The starting design is a nanobody that, as modelled, rests its CDR2 and CDR3 loops against a largely hydrophobic patch of chitosanase, an Actinomycetes enzyme. Every structure and binding effect here is computed, so however plausible it looks, none has been measured.

Target sequence: MSQGKKDGVGALGQFIYFDALVMHGPGSDHASFGGIRATARKHASPPSEGGDETEWLNAVLDARVKVVREEAAHDDTSRVDTEQRTFLKARNLDLRTPLVWRTYGDRYEIS

Starting nanobody: EVQLVESGGGLVQAGGFLRLSCELRGSPVSKYIMAWFRQAPGKEREFVAGMRKATFYGEFVKGRFTISRDNAKSTVYLQMSSLKPEDTAIYFCARMISLLYTNLEDGVDYWGRGTQVTVSS

This is the structural model for those sequences.
């Protein structure tokens, strides 16, 4: 079971996780996805633990922005962050409009 | 200016192997998601492999291809093995901003010119 399903996030959240895993790697150090999740947990809880999904995913994106700024890659983050937050603001958590991410996310092996 | 220069394509027998290279000029390769796409004649371009801190592959790859990079050379590679005639295509290197697009190609900000791979039976 993927971390996204373990955390109880929908399709958008699972794709946010996939994008973050590719960008930051699957480790648990501060700059990897595990570190990003740990930082996010200081501010919100995942849905599997009773948290609001939109609040949780915003906390994940906030933590991700901090890591990107430390790596001096902030130009890449502003556009991605804006797109992901647009879906969150609209509460399109299951990606009920075109699901290109679901197609790629469901069909890719991360290693 | 940012440029992507592919090399390593050619003619190879089925079951063979080939390594494609892509040099990213004008930008560090480690900063971006780097990817390979391919387009066979009369078909839509399709994703092959990508990476930044983790790697990911199109389902058709099934362990036959490996993406890697050399940060010092600003180069990304596609190691292809167990090649099949259906792998015949133009292979394009791409620098990607994000995976979060309705059409994955819309996440590409720079394309290479492509390198031809031809797999004979």
């Amino acid at each position: 079971m993927s971390q996204g399903k373990k955390d109880g996030v929908g399709a958008l959240g699972q794709f946010i996780y996939f994008d973050a895993l590719v960008m930051h790697g699957p480790g648990s150090d501060h700059a990897s996805f595990g570190g990003i999740r740990a930082t996010a947990r200081k501010h919100a809880s995942p849905p599997s633990e009773g948290g609001d999904e939109t609040e949780w995913l915003n906390a994940v994106l906030d933590a991700r922005v901090k890591v990107v700024r430390e790596e001096a890659a902030h130009d890449d983050t502003s556009r991605v962050d804006t797109e992901q937050r647009t879906f969150l603001k609209a509460r399109n958590l299951d990606l009920r409009t075109p699901l290109v991410w679901r197609t790629y996310g469901d069909r890719y092996e991360i290693s | 200016e940012v440029q992507l220069v592919e090399s390593g394509g050619g003619l190879v027998q089925a079951g063979g192997f080939l390594r494609l290279s892509c040099e990213l000029r004008g930008s560090p390769v480690s900063k971006y998601i780097m990817a390979w796409f391919r387009q066979a004649p009369g078909k839509e371009r399709e994703f092959v492999a990508g990476m930044r801190k983790a790697t990911f592959y199109g389902e058709f790859v099934k362990g036959r291809f490996t993406i890697s990079r050399d940060n010092a050379k600003s180069t990304v590679y596609l190691q292809m093995s167990s090649l099949k005639p259906e792998d015949t295509a133009i292979y394009f290197c791409a620098r990607m901003i994000s995976l979060l697009y309705t059409n994955l190609e819309d996440g590409v900000d720079y394309w290479g010119r492509g390198t031809q791979v031809t797999v004979s039976s």

Numbering runs sequentially along each chain, with no antibody scheme. The binder's I33, F56 and L99 gather around a target helix bearing F18, V22 and M23. CDR2 hydrogen-bonds to the backbone there and along the target's R107 to S111 stretch, while CDR3 reaches the target's F15, R79 and Y104.

A script picks the swaps, all in the binder. Each variant is built on the best design so far, the incumbent, and replaces it only by outperforming it.

Could R52I with K53F weaken the interaction with the target? In CDR2, R52 forms a salt bridge with the target's E71 and hydrogen-bonds to its M23 backbone. K53 lies against the target's M23 and H24 and makes a backbone bond with V22.

Prediction: Yes, it likely weakens it greatly. No reliable binding pose emerges. Isoleucine cannot supply arginine's polar bonds, which may matter, but neither swap can be blamed alone.

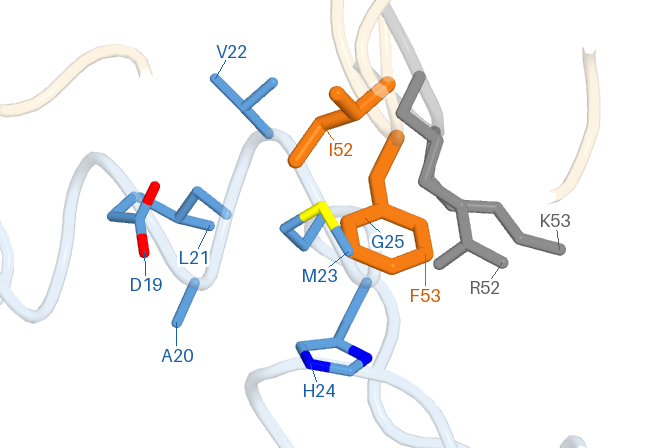
R52I and K53F laid onto the earlier pose near the target's V22, M23 and H24, with old side chains gray, new ones orange and target residues blue. Dashes in these pictures mark polar contacts in a single prediction; the description keeps to bonds found in a majority of the models.

Is complex formation favoured or disfavoured by F56P? This CDR2 phenylalanine leans on the target's F18 and V22.

Prediction: Strongly disfavoured. The modelled binder finds no convincing placement. Proline probably covers too little of the patch and constrains a loop that binds through its backbone.

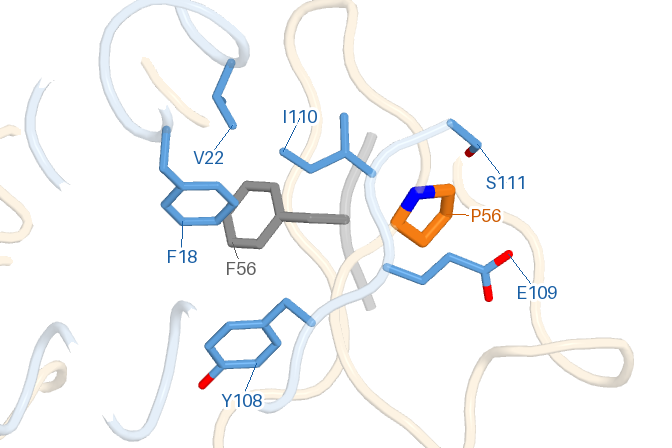
F56P laid onto the earlier pose, near the target's F18, V22 and Y108.

Keep, cut, or indifferent on F56I with T102V? F56 covers the target's F18 and V22, and T102, in CDR3, touches its V100.

Prediction: Indifferent; computed binding is flat. I56 retains both partners and adds the target's Y108, while V102 adds its W101. Elsewhere the binder gains contacts with D19 and I16 but loses those with A73 and R79, so the changes may cancel.

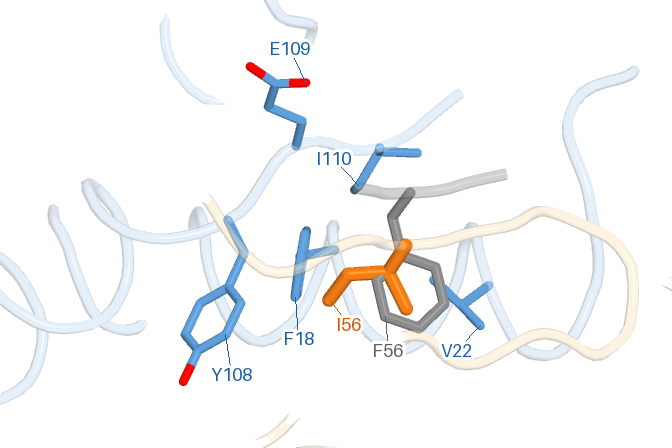
F56I beside the target's F18, V22 and Y108.

Is A54T predicted to strengthen or weaken binding? A54, in CDR2, shares a backbone hydrogen bond with the target's V22.

Prediction: Neither; it stays about the same. Threonine instead bonds to the target's L21 backbone and touches P26, apparently an even trade.

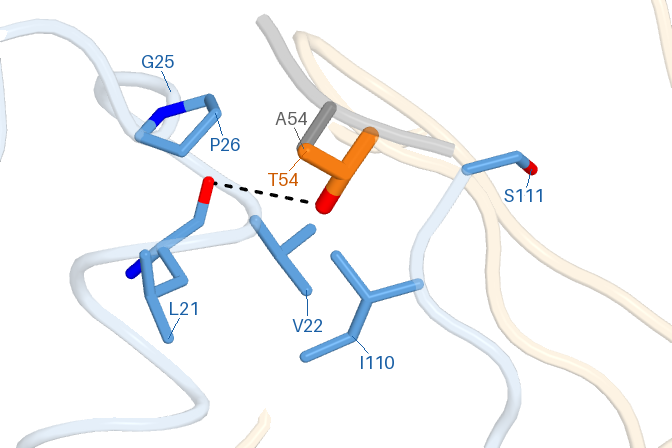
A54T near the target's L21, V22 and P26.

Could R52P weaken the interaction? R52 holds the target's M23 and E71, and this time it changes alone.

Prediction: Yes, it likely weakens it. The pose becomes uncertain. Losing arginine's bonds could explain this, as could proline's backbone restrictions.

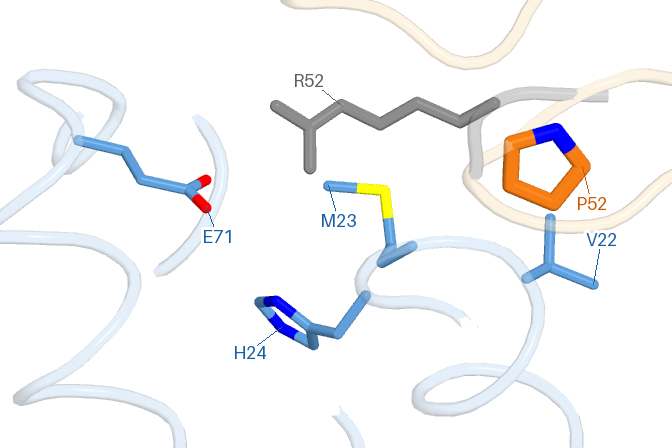
R52P laid onto the earlier pose, near the target's M23 and E71.

Does I33P favour or disfavour the complex? I33, in CDR1, nestles against the target's V22 and M23.

Prediction: Heavily disfavoured. No dependable complex is modelled. The hydrophobic pair probably needs isoleucine's bulk, and proline may also distort the binder's backbone.

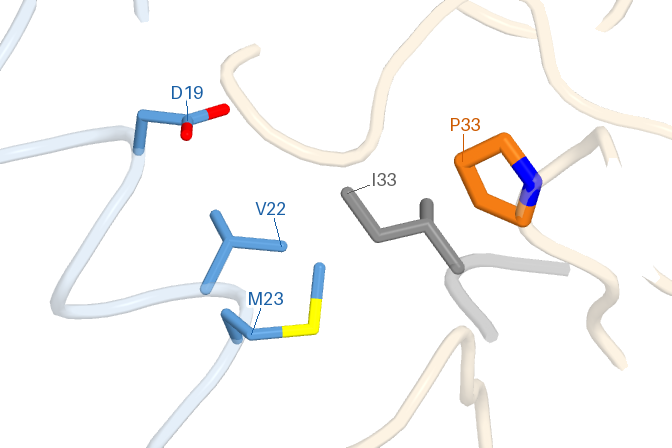
I33P with the target's D19, V22 and M23.

What is the call on G58A: keep, cut, or indifferent? This CDR2 glycine only grazes the target's R107 and Y108.

Prediction: Indifferent; expected binding holds level. Alanine makes no lasting contact. CDR3 loses its hydrogen bond to the target's R79 and its contact with Y104, at little apparent cost.

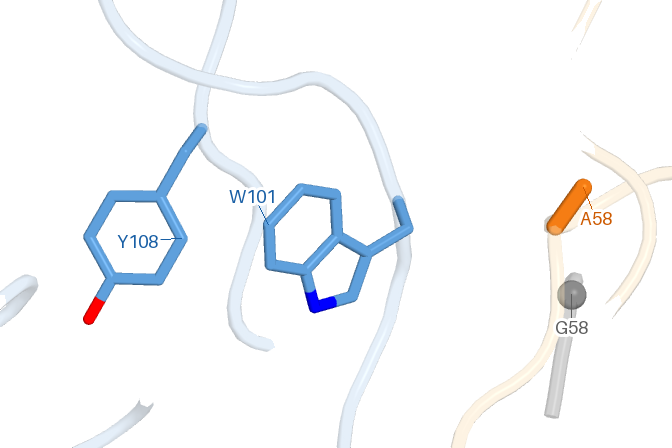
G58A near the target's W101 and Y108.

Is G58D with N103I predicted to strengthen or weaken binding? G58 sits at the fringe of the interface, and N103, in CDR3, has no steady partner.

Prediction: Predicted to strengthen it greatly, making this the incumbent. Neither new side chain holds the target, but the pose shifts. The binder's A54 now meets the target's L21, and I97 gains a backbone bond to R79 and a contact with Y104. The salt bridge from R52 to the target's E71 disappears. The benefit seems indirect, and this variant cannot separate the two swaps.

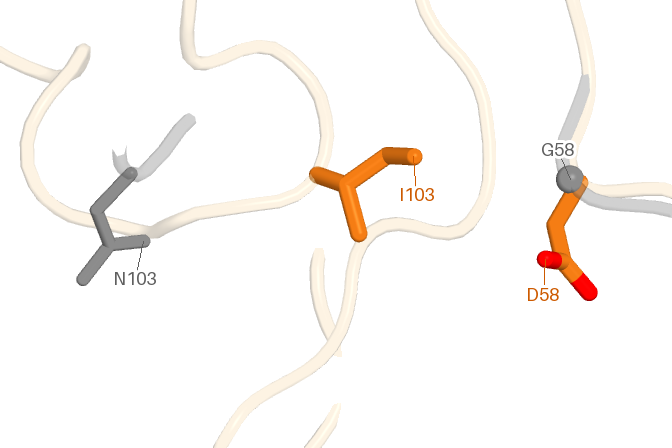
G58D and N103I, with the old binder laid onto the new pose and no target residue close enough to draw.

Could L99I weaken the interaction? The binder's L99, in CDR3, rests on the target's F18, D19 and V22.

Prediction: Unlikely; it should stay similar. Isoleucine keeps the same partners, suggesting that this spot accepts either branching pattern in a hydrophobic side chain of this size.

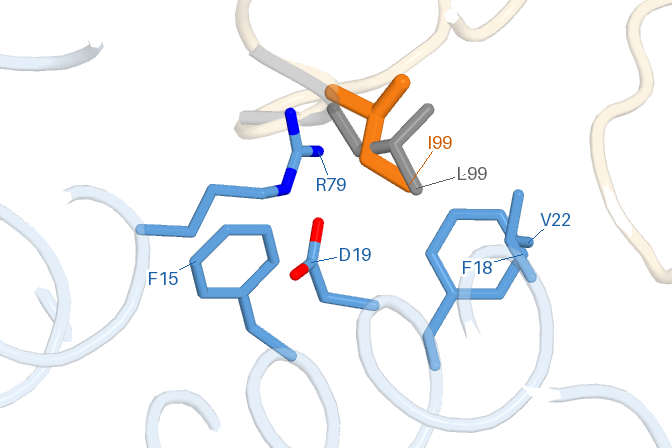
L99I against the target's F18, D19 and V22.

Is complex formation favoured or disfavoured by K53N? K53 bonds through its backbone to the target's V22 and lies along M23 and H24.

Prediction: Neither; formation looks unaffected. Asparagine preserves these contacts and adds a hydrogen bond to the target's M23 backbone. Lysine's charge seems dispensable, and the extra bond may only repay the cost of displacing water.

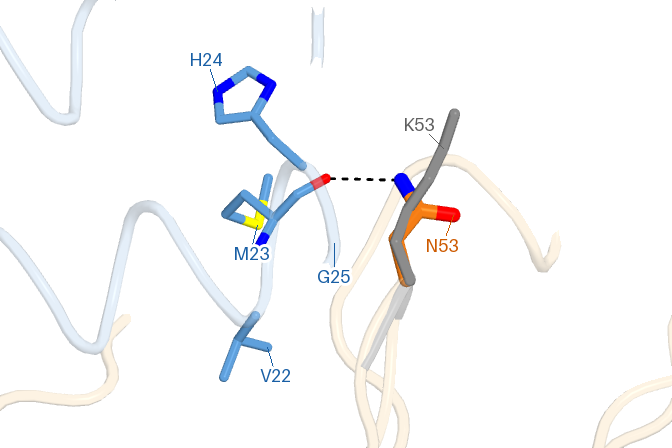
K53N beside the target's V22, M23 and H24.

Keep, cut, or indifferent on L99K? Again the binder's leucine starts against the target's F18, D19 and V22.

Prediction: Cut; modelled binding worsens sharply. Lysine leaves that patch and merely brushes the target's S78, R79 and E83. The pose shifts, regaining some starting contacts but losing the newer ones made by the binder's A54 and I97. A charged group is probably too costly to bury where leucine sits.

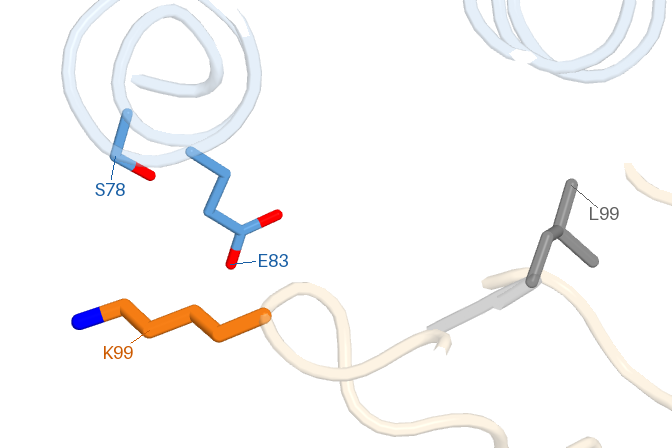
L99K near the target's S78 and E83, with the old binder laid onto the new pose.

Is Y101F predicted to strengthen or weaken binding? In the incumbent's pose, this CDR3 tyrosine touches the target's I110.

Prediction: Predicted to strengthen it, so F101 joins the incumbent. The ring keeps the target's I110 and also reaches the target's L99. Tyrosine's starting hydrogen bonds to R79 and E83 are already gone, so dropping the hydroxyl plausibly suits these greasy surroundings.

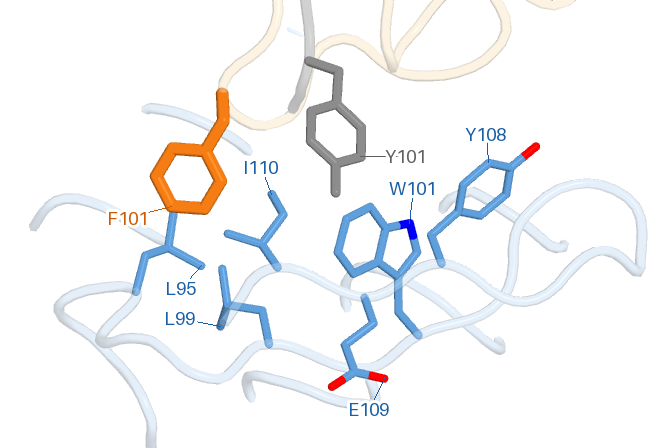
Y101F among the target's L99, W101, Y108 and I110.

Could I97R weaken the interaction? I97, in CDR3, lies against the target's Y104 and Y108 and makes a backbone bond to R79.

Prediction: Yes, it likely weakens it. Arginine keeps the R79 bond and Y104 contact, adding a salt bridge with the target's D106 and a bond to the Y104 backbone, but it loses Y108. Compact hydrophobic packing seems worth more here than the new polar links.

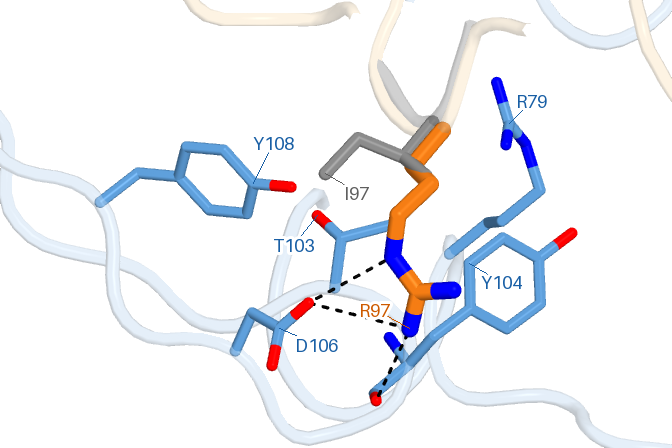
I97R near the target's R79, Y104, D106 and Y108.

Does I33A favour or disfavour the complex? I33 still covers the target's V22 and M23.

Prediction: Strongly disfavoured. Alanine scarcely reaches M23 and loses V22. Since alanine lacks proline's backbone constraints, the two results together point to a need for hydrophobic bulk.

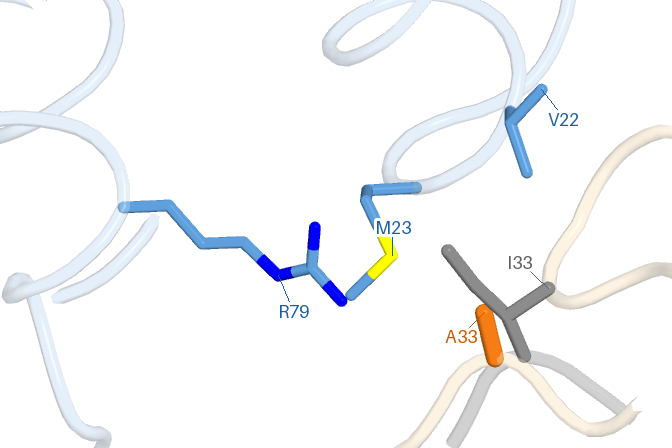
I33A with the target's V22, M23 and R79.

Is K31Y a keep, a cut, or a matter of indifference? In the incumbent, this CDR1 lysine forms a salt bridge with the target's D75.

Prediction: Cut; computed binding worsens. Tyrosine settles against the target's H74 instead, which probably cannot make up for the lost charge pairing.

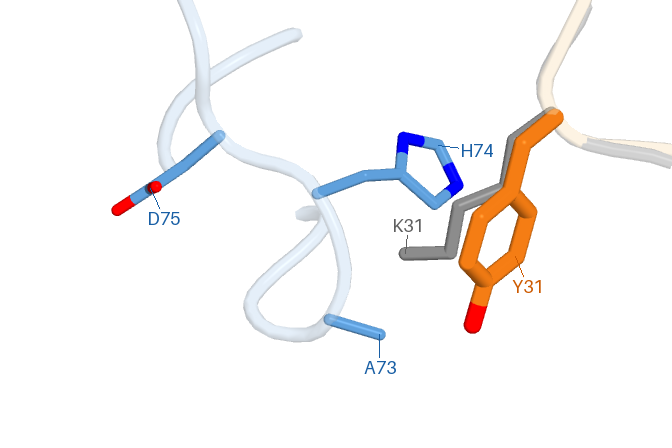
K31Y beside the target's H74 and D75.

Is I103N predicted to strengthen or weaken binding? The swap restores the binder's original asparagine, replacing an isoleucine with no stable target contact.

Prediction: Predicted to strengthen it, and this becomes the incumbent. Asparagine has no steady partner either, so contacts do not explain the gain; a polar residue may suit the loop or solvent better. The result suggests that G58D drove the earlier paired improvement, although F101 has arrived since.

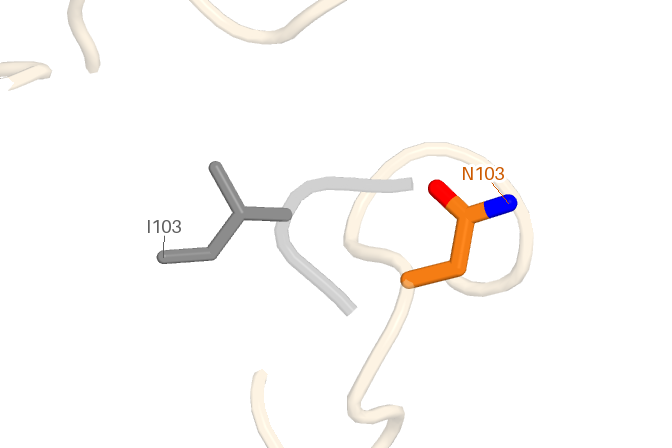
I103N, with the old binder laid onto the new pose and no target residue near enough to draw.

Could K53L weaken the interaction? K53 retains its backbone bond to the target's V22 and its contacts with M23 and H24.

Prediction: Unlikely; it should stay similar. Leucine reproduces them all. With lysine, asparagine and leucine performing alike, the backbone probably does the important work.

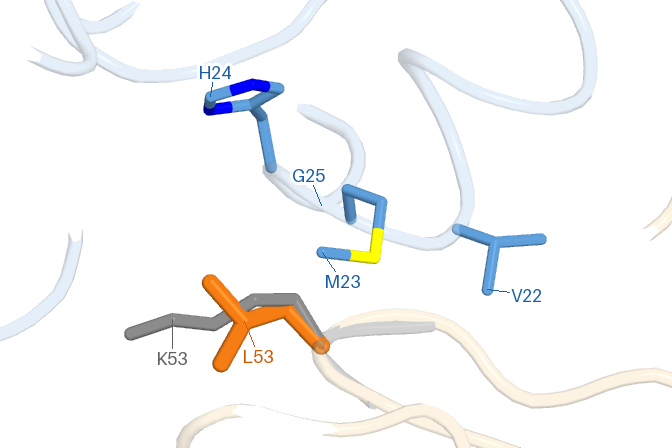
K53L alongside the target's V22, M23 and H24.

Is complex formation favoured or disfavoured by F56L? The binder's ring sits over the target's F18 and V22.

Prediction: Neither; formation appears essentially unchanged. Leucine reaches both, though the binder's R52 loses touch with V22 and A54 with L21. A sizeable hydrophobic side chain seems sufficient, aromatic or not.

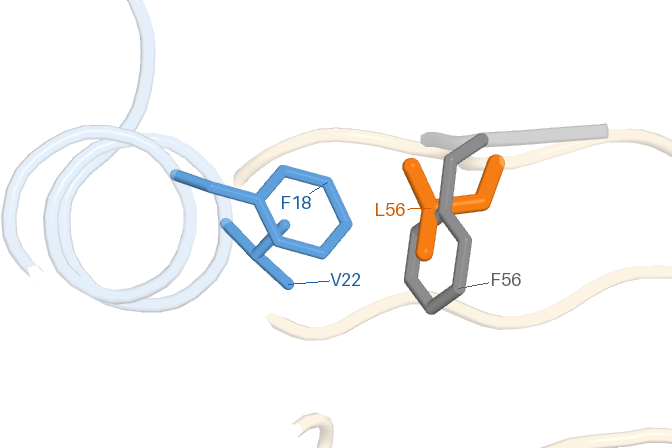
F56L against the target's F18 and V22.

Keep, cut, or indifferent on L100Y? This CDR3 leucine is tucked among the target's F15, F87, L95, L99 and W101.

Prediction: Cut; expected binding falls steeply. Tyrosine keeps the aromatic neighbours but loses both target leucines, and the pose shifts. The pocket probably cannot accommodate a larger ring with a polar tip.

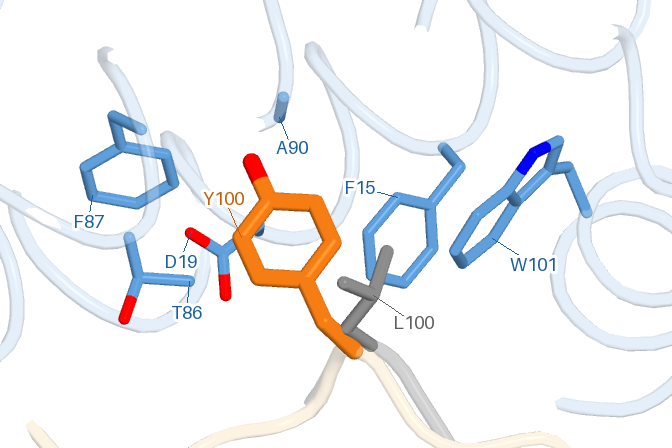
L100Y near the target's F15, F87 and W101, with the old binder laid onto the new pose.

The best design overall carries G58D and Y101F, with position 103 back to asparagine. Its predicted binding is far better than the start's, and its interface is modelled with confidence.

Final nanobody: EVQLVESGGGLVQAGGFLRLSCELRGSPVSKYIMAWFRQAPGKEREFVAGMRKATFYDEFVKGRFTISRDNAKSTVYLQMSSLKPEDTAIYFCARMISLLFTNLEDGVDYWGRGTQVTVSS

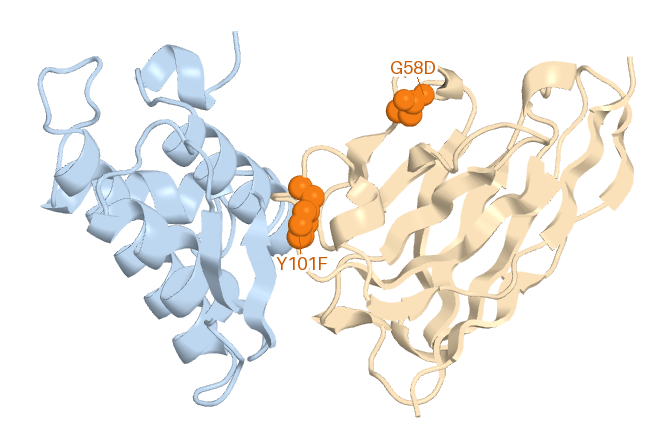
The final complex, with the target pale blue, the binder pale orange and side chains that differ from the start as orange spheres.

The predictions favor a binder that covers this target's hydrophobic surfaces with well-fitted side chains. Against the target's F18, V22 and M23, that means isoleucine at binder position 33, phenylalanine or leucine at 56, and leucine or isoleucine at 99. The binder's L100 suits the pocket around the target's F15, F87 and W101, F101 suits the surface by I110, and I97 suits Y104 and Y108.

Around this core, they favor the binder's K31 opposite the target's D75, R52 against M23, and CDR2 backbone bonds to V22, with latitude in the side chains at 53 and 54. Aspartate at 58 and asparagine at 103 appear to help without steadily touching the target. They argue against proline at 33, 52 or 56, shrinking 33, positive charge at 97 or 99, and tyrosine at 31 or 100.